# Designing a Binder for a Bacteroidota 3-Hydroxyacyl-CoA Dehydrogenase

Target, 3-hydroxyacyl-CoA dehydrogenase from Bacteroidota (possibly one domain of it): MNIAAKGQPNQIEELRALISNHPILPFKINEIDSYDIIFDLDFDDTPEQIQHYIDLKGKLIVVGAVKVQLEEILAEVGTMPSSTIIGMNALPTFINRSLMECCALNEYDVAIANEKLKAIGIETRFVASRVGLVTPRIVCMIINEAYFTVQEGTASREDIDLGMKLGTAYPKGPFEWSQEIGLEHVYETLEALYQDTKDERYKICPLLKTEYLKGFISPAP

Starting binder, a 63-residue minibinder: MSTEELLDEIIEVLEKIKKMDEDAYEALLIIFEGLVEKLKDMDDEDAKEFLKRQIKFFKGFLH

Co-folded model of the target and the binder:
């Protein structure tokens, strides 16, 4: 079984740790027909990659689909894939988990993906195919509300992080976790959630936005 | 007691969140239970201040 992955180094490291008994090949477009399973972990940032997958046959393609909705991407293509394409939560910190959070177009794809992923040691949880899925939506909301609390002067960042280190479910506070995910991913997930739903719950805290923007400003040489 | 009244307010907020978003409710309930555990090590005045700050955090999920 040939497994290939595309993504940032930290995402690929998490995937290697998750499936320790299977070598992971670097993704190469000229070898695409040789792969049985393809992980496109940064698909959220490069959804045009769908063009490489749409006509493949007999494969499982697992794409990061937190900031984008799988149905929207495929509707823009206008045809159903010839392989099974599913979404996953591939944001940094979420890949090397006991359950891979996934979404699919239909129950047939759920069954195929679950069987193939279990064969390589991945347990899955399928959720509704929506922007934000479940876990990244909730974690980003928690981070956003922590920023509102700091902005309003109610508590310091350190106080919030210490107060919210709550066992295995939340081993790090929201500010520490936002840095490990990457604040840009938190920002972009919240922006995508707001655009998809128009729900006021996803309006980005001004302090969070300010810090996101500062990440693009290099210090003077 | 004032600490108990502040806890009841968070519980009321959680019940409203449950009606809107069951997945958010489940995550926030875990956080709330952890906060309750932390209160066991606080005196009453520290507990009240801590809870007043936490009520605003939980209410943020209603909008």

The site lies mostly on target helices. Ile138, Met141 and Ile142 offer a nonpolar surface, and charged residues surround it: Arg137, Glu145, Glu152 and Asp159, with Arg201 on a loop. Gly163, Met164, Leu166 and Tyr170 form another side of the site.

The starting binder meets this surface with helices 2 and 3. Its Asp21 forms salt bridges with the target's Arg137 and Arg201, its Ile31 lies against Ile142, Leu166 and Tyr170, and its Phe57 and Phe61 cover Ile142 and Glu145. Every structure and every binding outcome here is inferred by computation; nothing has been measured.

Each variant is compared with the reference, meaning the best design so far. A variant predicted to do better becomes the new reference, with all its mutations; otherwise the reference stands.

## Helix 2 facing target Ile138

Problem: Does the Ala24→Leu variant lose affinity for the target?

Solution: No, it is predicted to gain affinity, by a large margin, and it becomes the reference. Ala24, on helix 2, only grazes the target's Ile138, while Leu24 rests firmly against it. Elsewhere, Ile31 gains contact with Met164, and Leu35 and Phe50 with Gly163, though Arg53 loses Thr154. The likely reason is size: a longer nonpolar side chain fills space beside a nonpolar residue that Ala hardly reaches.

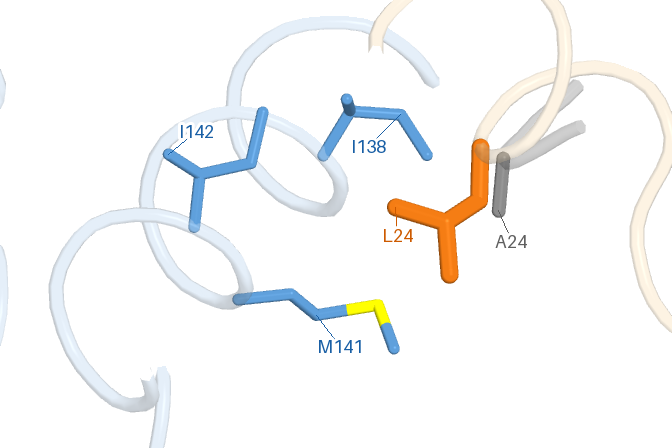
Close-up of Ala24→Leu with target residues Ile138, Met141 and Ile142; the old side chain is gray, the new one orange and the target's residues blue. These views use one predicted model apiece and draw its polar contacts as dashes; the text follows the consensus of the predictions, so the two can differ.

Problem: Report the expected binding outcome of Ala27→Trp + Arg53→Asp + Gly60→Tyr relative to the reference.

Solution: Likely much impaired, so the reference stands. Ala27 lightly touches the target's Ile138 and Ile142; Trp27 spreads over Thr135, Ile138, Val139, Ile142 and Trp177. Tyr60, on helix 3, also gains contacts, including a hydrogen bond to Glu152. Arg53, however, held a salt bridge with the target's Asp159, and Asp53 places like charge near it. Lys56 loses its salt bridge with Glu152 too. Charge repulsion at Asp159 is a plausible contributor, but the three mutations cannot be separated here.

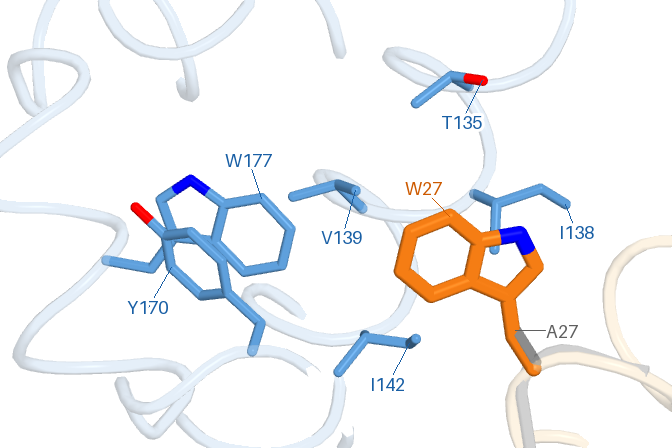
Close-up of Ala27→Trp with target residues Thr135, Ile138, Val139, Ile142, Tyr170 and Trp177.

Problem: How would Leu24→Ala + His63→Asn change the interaction with the target?

Solution: It would weaken it greatly, according to the prediction, and the reference is kept. Leu24 covers the target's Ile138, whereas His63, at the C-terminal end, has no steady contact to lose. The variant is not placed reliably on the target, so its own contacts cannot be read. Losing nonpolar bulk at position 24 fits the result. It does not fully explain the unreliable placement, because the starting binder also has Ala24 and is still placed at the site.

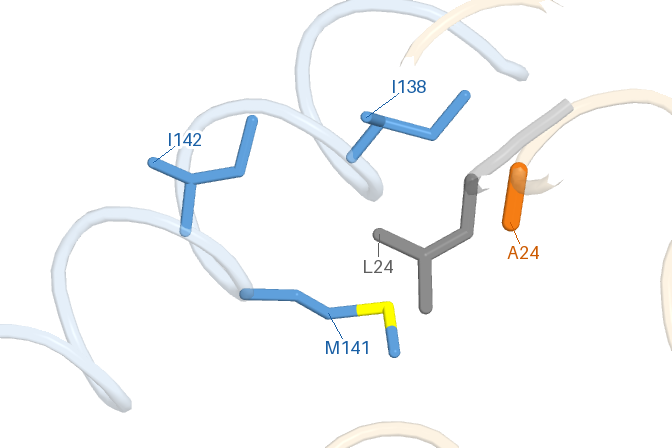
Close-up of Leu24→Ala with target residues Ile138, Met141 and Ile142.

Problem: Does the Asp21→Pro + Leu24→Val variant lose affinity for the target?

Solution: Yes, a large loss is predicted, and neither mutation is carried forward. Asp21, in the loop before helix 2, forms salt bridges with the target's Arg137 and Arg201, and Leu24 covers Ile138. Pro has no charge to offer the two arginines, and Val is shorter than Leu. Either change could hurt, but no trustworthy arrangement emerges for the pair, and their effects remain entangled.

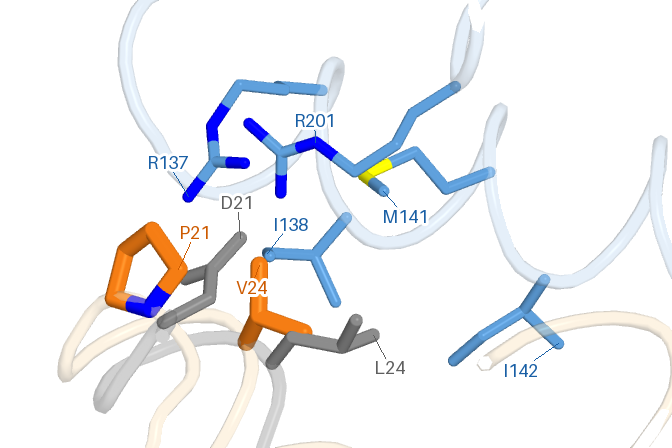
Close-up of Leu24→Val and Asp21→Pro, with the variant laid onto the earlier design's pose, and target residues Arg137, Ile138, Met141, Ile142 and Arg201.

## From target Glu145 to Gly163

Problem: Report the expected binding outcome of Ala27→Val + Phe57→Leu + Phe61→Tyr relative to the reference.

Solution: Likely much impaired, and the reference is unchanged. On helix 3, Phe57 spans the target's Ile142, Glu145, Ala146 and Met164, but Leu57 keeps only Glu145. Tyr61 retains its neighbours and adds Met141, while Val27 gains Ile138 and Tyr170. Meanwhile Asp23 and Leu24 lose Ile138, and Leu35 loses Gly163. The smaller side chain at position 57 may explain part of the loss, though the three mutations arrive together.

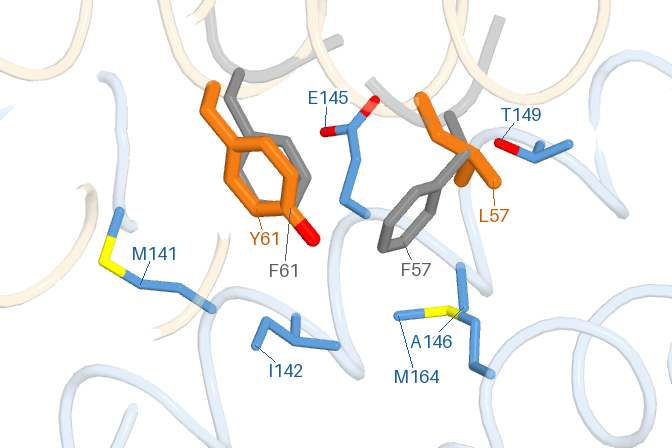
Close-up of Phe57→Leu and Phe61→Tyr with target residues Met141, Ile142, Glu145, Ala146, Thr149 and Met164.

Problem: How would Asp8→Asn + Asp23→Glu + Gln54→Phe change the interaction with the target?

Solution: It would strengthen it greatly, by prediction, and all three mutations enter the reference. Position 8, on helix 1, has no steady target contact before or after. At position 23, Glu keeps the contacts with the target's Val134 and Ile138 and adds a salt bridge with Arg137. At position 54, Gln gives up a hydrogen bond to the backbone of Asp159, and Phe settles against Ile160, Gly163 and Met164. Opposite charge at Arg137 and a larger nonpolar surface near Met164 both suit the site, but their shares of the gain are unknown.

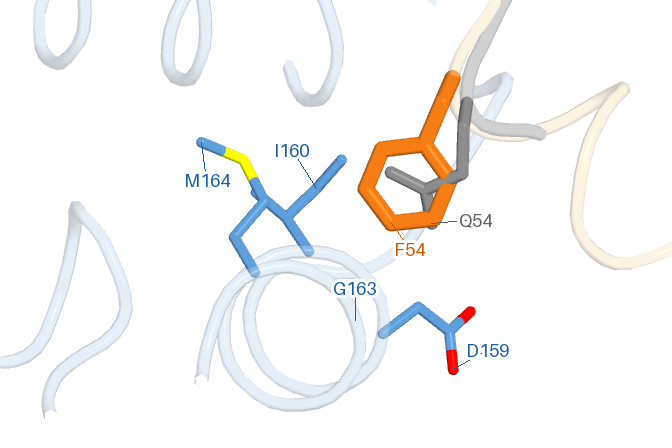
Close-up of Gln54→Phe with target residues Asp159, Ile160, Gly163 and Met164.

Problem: Does the Lys38→Ile variant lose affinity for the target?

Solution: Yes, and the predicted loss is large, so Lys38 stays. This residue, near the end of helix 2, lies against the target's Gly163. With Ile there, the binder no longer has a dependable position on the target. As this is a single mutation, the effect belongs to position 38. Ile lacks the long, charged chain of Lys, which probably matters, although the contact with Gly163 alone does not show why the effect is so large.

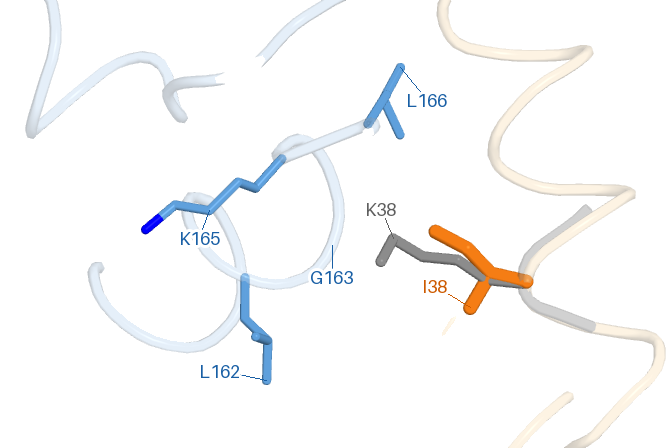
Close-up of Lys38→Ile, with the variant laid onto the earlier design's pose, and target residues Leu162, Gly163, Lys165 and Leu166.

## The middle of helix 2, near target Ile142

Problem: Report the expected binding outcome of Ala27→Trp relative to the reference.

Solution: Likely much impaired, and Ala27 is retained. Trp27 does find partners, touching the target's Ile142, Tyr170 and Trp177, where Ala27 made only light contact with Ile138 and Ile142. But the whole binder shifts. Ile30 gains Thr168, while Glu23 loses Ile138, Ile31 loses Ile142 and Lys38 loses Gly163. Ala probably suits this position because it is small: the bulk of Trp seems to cost established contacts elsewhere.

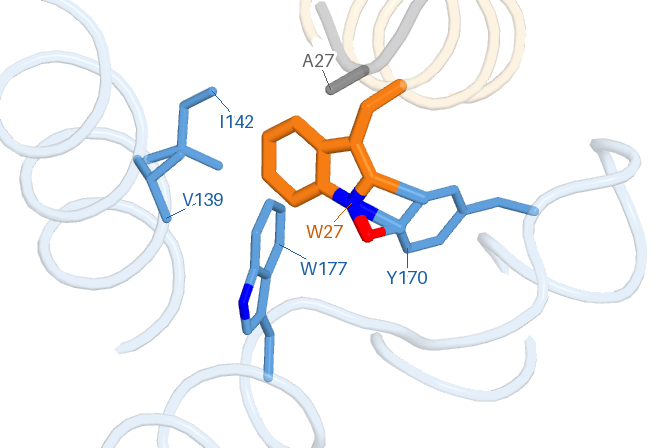
Close-up of Ala27→Trp, with the old binder laid onto the new pose, and target residues Val139, Ile142, Tyr170 and Trp177.

Problem: How would Glu23→Gly + Gly34→Trp + Gly60→Phe change the interaction with the target?

Solution: It would weaken it greatly, the prediction suggests, and the reference holds. Glu23 contacts the target's Val134 and Ile138 and pairs with Arg137; Gly has no side chain with which to do either. Gly34 and Gly60 only skim Leu166 and Glu145, and both become large aromatics. The model cannot settle on a position for this variant, so the lost charge and the added bulk are both suspects, with nothing to choose between them.

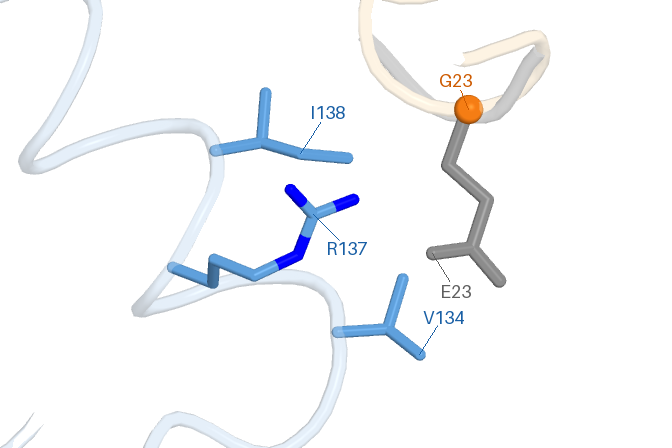
Close-up of Glu23→Gly, with the variant laid onto the earlier design's pose, and target residues Val134, Arg137 and Ile138.

## The C-terminal end and the Gly163 side

Problem: Does the Ile55→Val + His63→Arg variant lose affinity for the target?

Solution: No, it is predicted to gain affinity, by a clear but not large margin, and both mutations join the reference. Position 55 has no steady target contact with either residue. His63 sits against the target's Arg201; Arg63 instead forms a salt bridge with Glu145 and lies against Phe148. Glu23 gives up its contact with Ile138. Opposite charge at Glu145 is the likely benefit, though Ile55→Val has not been tested separately.

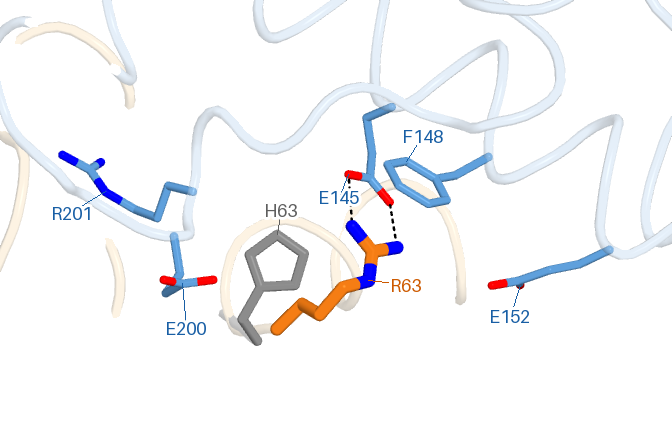
Close-up of His63→Arg with target residues Glu145, Phe148, Glu152, Glu200 and Arg201.

Problem: Report the expected binding outcome of Gly34→Phe + Phe50→Trp relative to the reference.

Solution: Likely impaired, though not drastically, and the reference stands. Phe34 reaches the target's Gly163, Met164 and Lys165, where Gly34 only brushed Leu166. Trp50 keeps Gly163 and adds Leu162. Against these gains, Ile30 loses Tyr170, and Lys38 loses a hydrogen bond to the backbone of Leu162. The added bulk may disturb those contacts, but the contact changes run both ways and do not settle the matter.

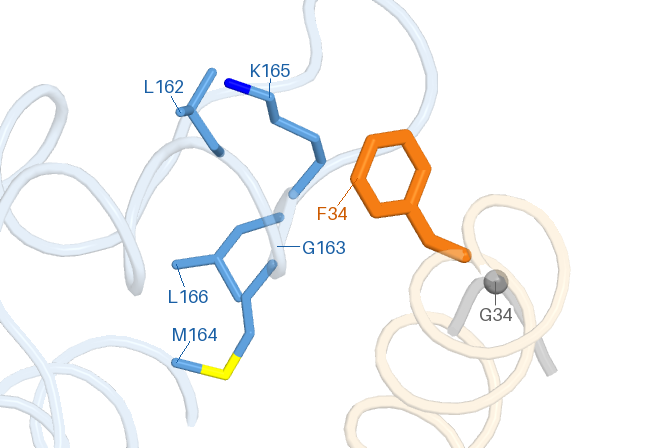
Close-up of Gly34→Phe with target residues Leu162, Gly163, Met164, Lys165 and Leu166.

## Phe61 and the residues around it

Problem: How would Phe61→His change the interaction with the target?

Solution: It would weaken it greatly, by prediction, so Phe61 remains. Near the end of helix 3, Phe61 covers the target's Met141, Ile142 and Glu145. The His61 variant has no reliable placement. This mutation stands alone, so the loss traces to position 61. His is also aromatic but more polar, which probably suits Met141 and Ile142 less well.

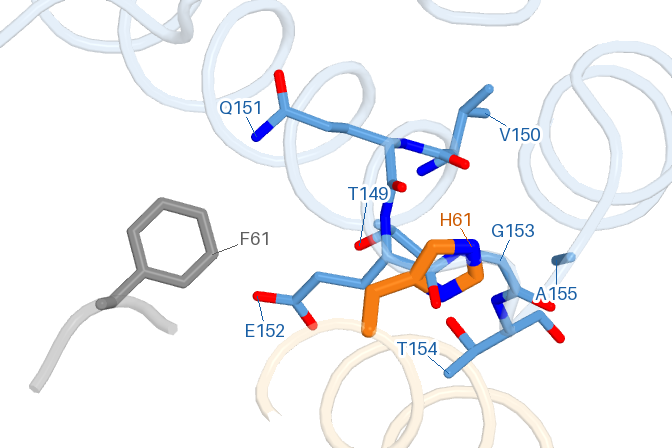
Close-up of Phe61→His, with the variant laid onto the earlier design's pose, and target residues Thr149, Val150, Gln151, Glu152, Gly153, Thr154 and Ala155.

Problem: Does the Glu23→Tyr + Ile31→Val + Phe61→Asn variant lose affinity for the target?

Solution: Yes, a large loss is predicted, and the reference is kept. Three contact residues change at once: Glu23, which pairs with the target's Arg137; Ile31, which lies against Ile142, Met164 and Leu166; and Phe61, which covers Met141 and Ile142. Tyr lacks the negative charge, Val is slightly smaller, and Asn is polar. No credible bound arrangement results, and the damage cannot be divided among them.

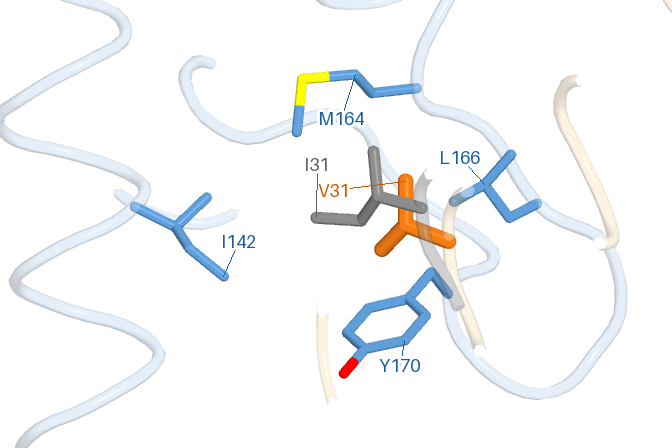
Close-up of Ile31→Val, with the variant laid onto the earlier design's pose, and target residues Ile142, Met164, Leu166 and Tyr170.

Problem: Report the expected binding outcome of Glu23→Met + Phe57→Leu + Arg63→His relative to the reference.

Solution: Likely much impaired, and none of the three is adopted. Met23 still touches the target's Val134 but loses the salt bridge with Arg137. Leu57 keeps Ala146 and gains Ile160, yet gives up Ile142, Glu145 and Met164. His63 has no steady contact, where Arg63 paired with Glu145 and touched Phe148. Lys38 also loses its hydrogen bond to the backbone of Leu162. Two lost charge pairs offer a reasonable explanation, with the smaller residue at 57 a possible addition.

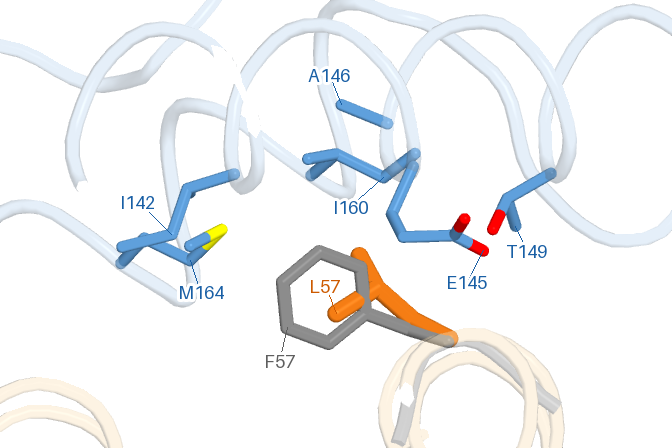
Close-up of Phe57→Leu with target residues Ile142, Glu145, Ala146, Thr149, Ile160 and Met164.

Problem: How would Met20→Phe + Glu23→Asp + Phe61→Tyr change the interaction with the target?

Solution: It would weaken it greatly, according to the model, and the reference is unchanged. Met20, at the end of helix 1, touches the target's Arg201; Glu23 pairs with Arg137; Phe61 covers Met141, Ile142 and Glu145. The replacements look mild: Asp keeps the charge on a shorter chain, and Tyr adds a hydroxyl group to the ring. Even so, the variant cannot be positioned with confidence, and the contacts do not reveal which mutation is responsible.

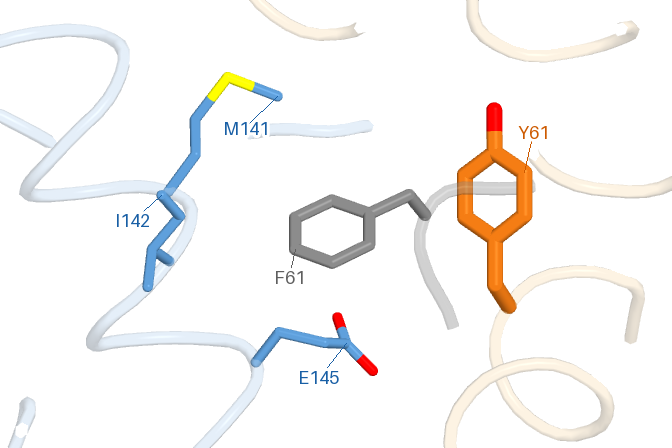
Close-up of Phe61→Tyr, with the variant laid onto the earlier design's pose, and target residues Met141, Ile142 and Glu145.

## Leu24, then Phe54 to Phe57

Problem: Does the Leu24→Lys variant lose affinity for the target?

Solution: Yes, and by a large predicted margin, so Leu24 stays. In the reference it lies against the target's Ile138 and Met141. The Lys24 variant finds no secure placement, and as the only mutation it accounts for the loss. A positive charge is probably a poor match for these two nonpolar neighbours.

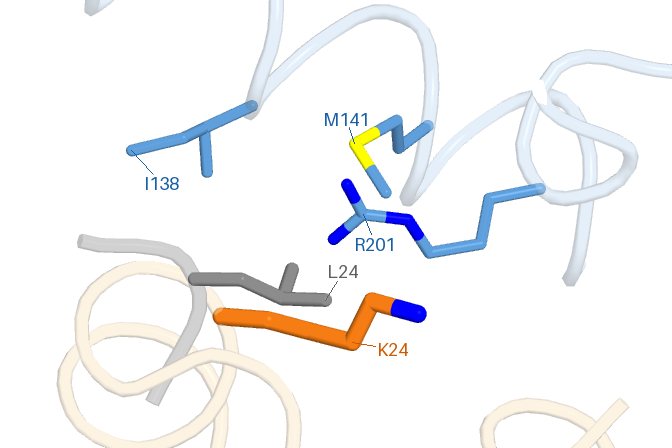
Close-up of Leu24→Lys with target residues Ile138, Met141 and Arg201.

Problem: Report the expected binding outcome of Phe54→Tyr + Lys56→Arg + Phe57→Leu relative to the reference.

Solution: Likely impaired, to a moderate degree, and the reference stands. Tyr54 keeps the target's Gly163 and Met164 and exchanges its packing on Ile160 for a hydrogen bond to that residue's backbone. Arg56 touches Thr154 just as Lys56 does. Leu57 keeps Glu145 but loses Ile142, Ala146 and Met164. The reduced nonpolar contact at position 57 is the clearest change, though the mutations are not isolated.

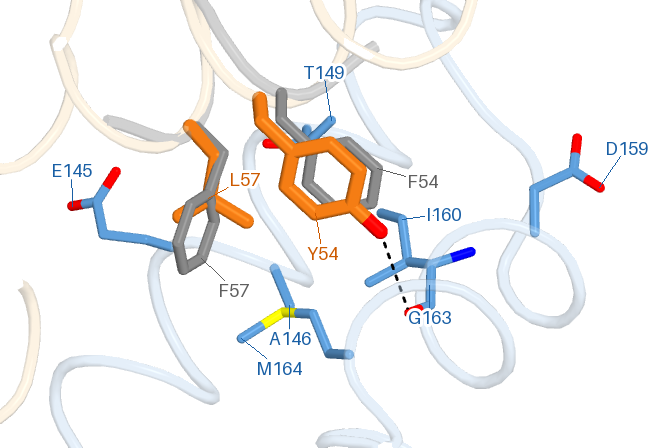
Close-up of Phe57→Leu and Phe54→Tyr with target residues Glu145, Ala146, Thr149, Asp159, Ile160, Gly163 and Met164.

## The best design and what the target wants

The best design overall is the Ile55→Val + His63→Arg variant, which also carries Ala24→Leu, Asp8→Asn, Asp23→Glu and Gln54→Phe. It is predicted to bind far better than the starting binder.

Final binder: MSTEELLNEIIEVLEKIKKMDEELYEALLIIFEGLVEKLKDMDDEDAKEFLKRFVKFFKGFLR

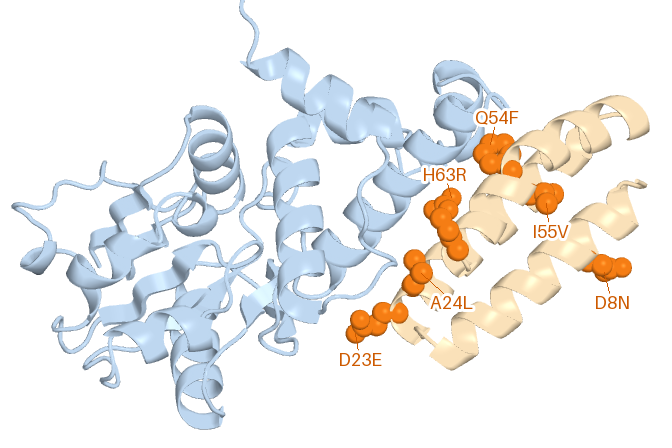
The whole final complex, with the target pale blue, the binder pale orange and the side chains that differ from the start shown as orange spheres.

The predictions favor a nonpolar core with matched charges around it. Leu at position 24 has the firmest support, facing the target's Ile138 and Met141: Ala and Lys each compare poorly with it in single mutations, and Val does poorly alongside another change. Phe61 belongs to the same core. His alone is predicted to be very damaging there, while Tyr and Asn appear only in losing combinations. Phe57 seems to need its full size, since Leu accompanies a loss every time, though never by itself. Phe54 arrives with a large gain, and Tyr there with a moderate loss, again in company.

Around the core, the predictions favor negative charge near the target's Arg137 and Arg201, supplied by Asp21 and Glu23, and positive charge near Asp159 and Glu145, supplied by Arg53 and Arg63. Support for each is indirect, because these residues changed only in combinations. Lys38 is better supported: it hydrogen-bonds to the backbone of Leu162 and Lys165 in the final model, and replacing it with Ile alone is predicted to be costly.

Position 27 is best kept small. Trp alone is predicted to bind much worse despite touching more of the target there, and Val fares badly in combination. Large aromatics at Gly34 and Gly60 also appear only in losing variants, so caution is sensible. The broader lesson is that new contacts at one position are worth little if they shift the binder away from contacts it already holds.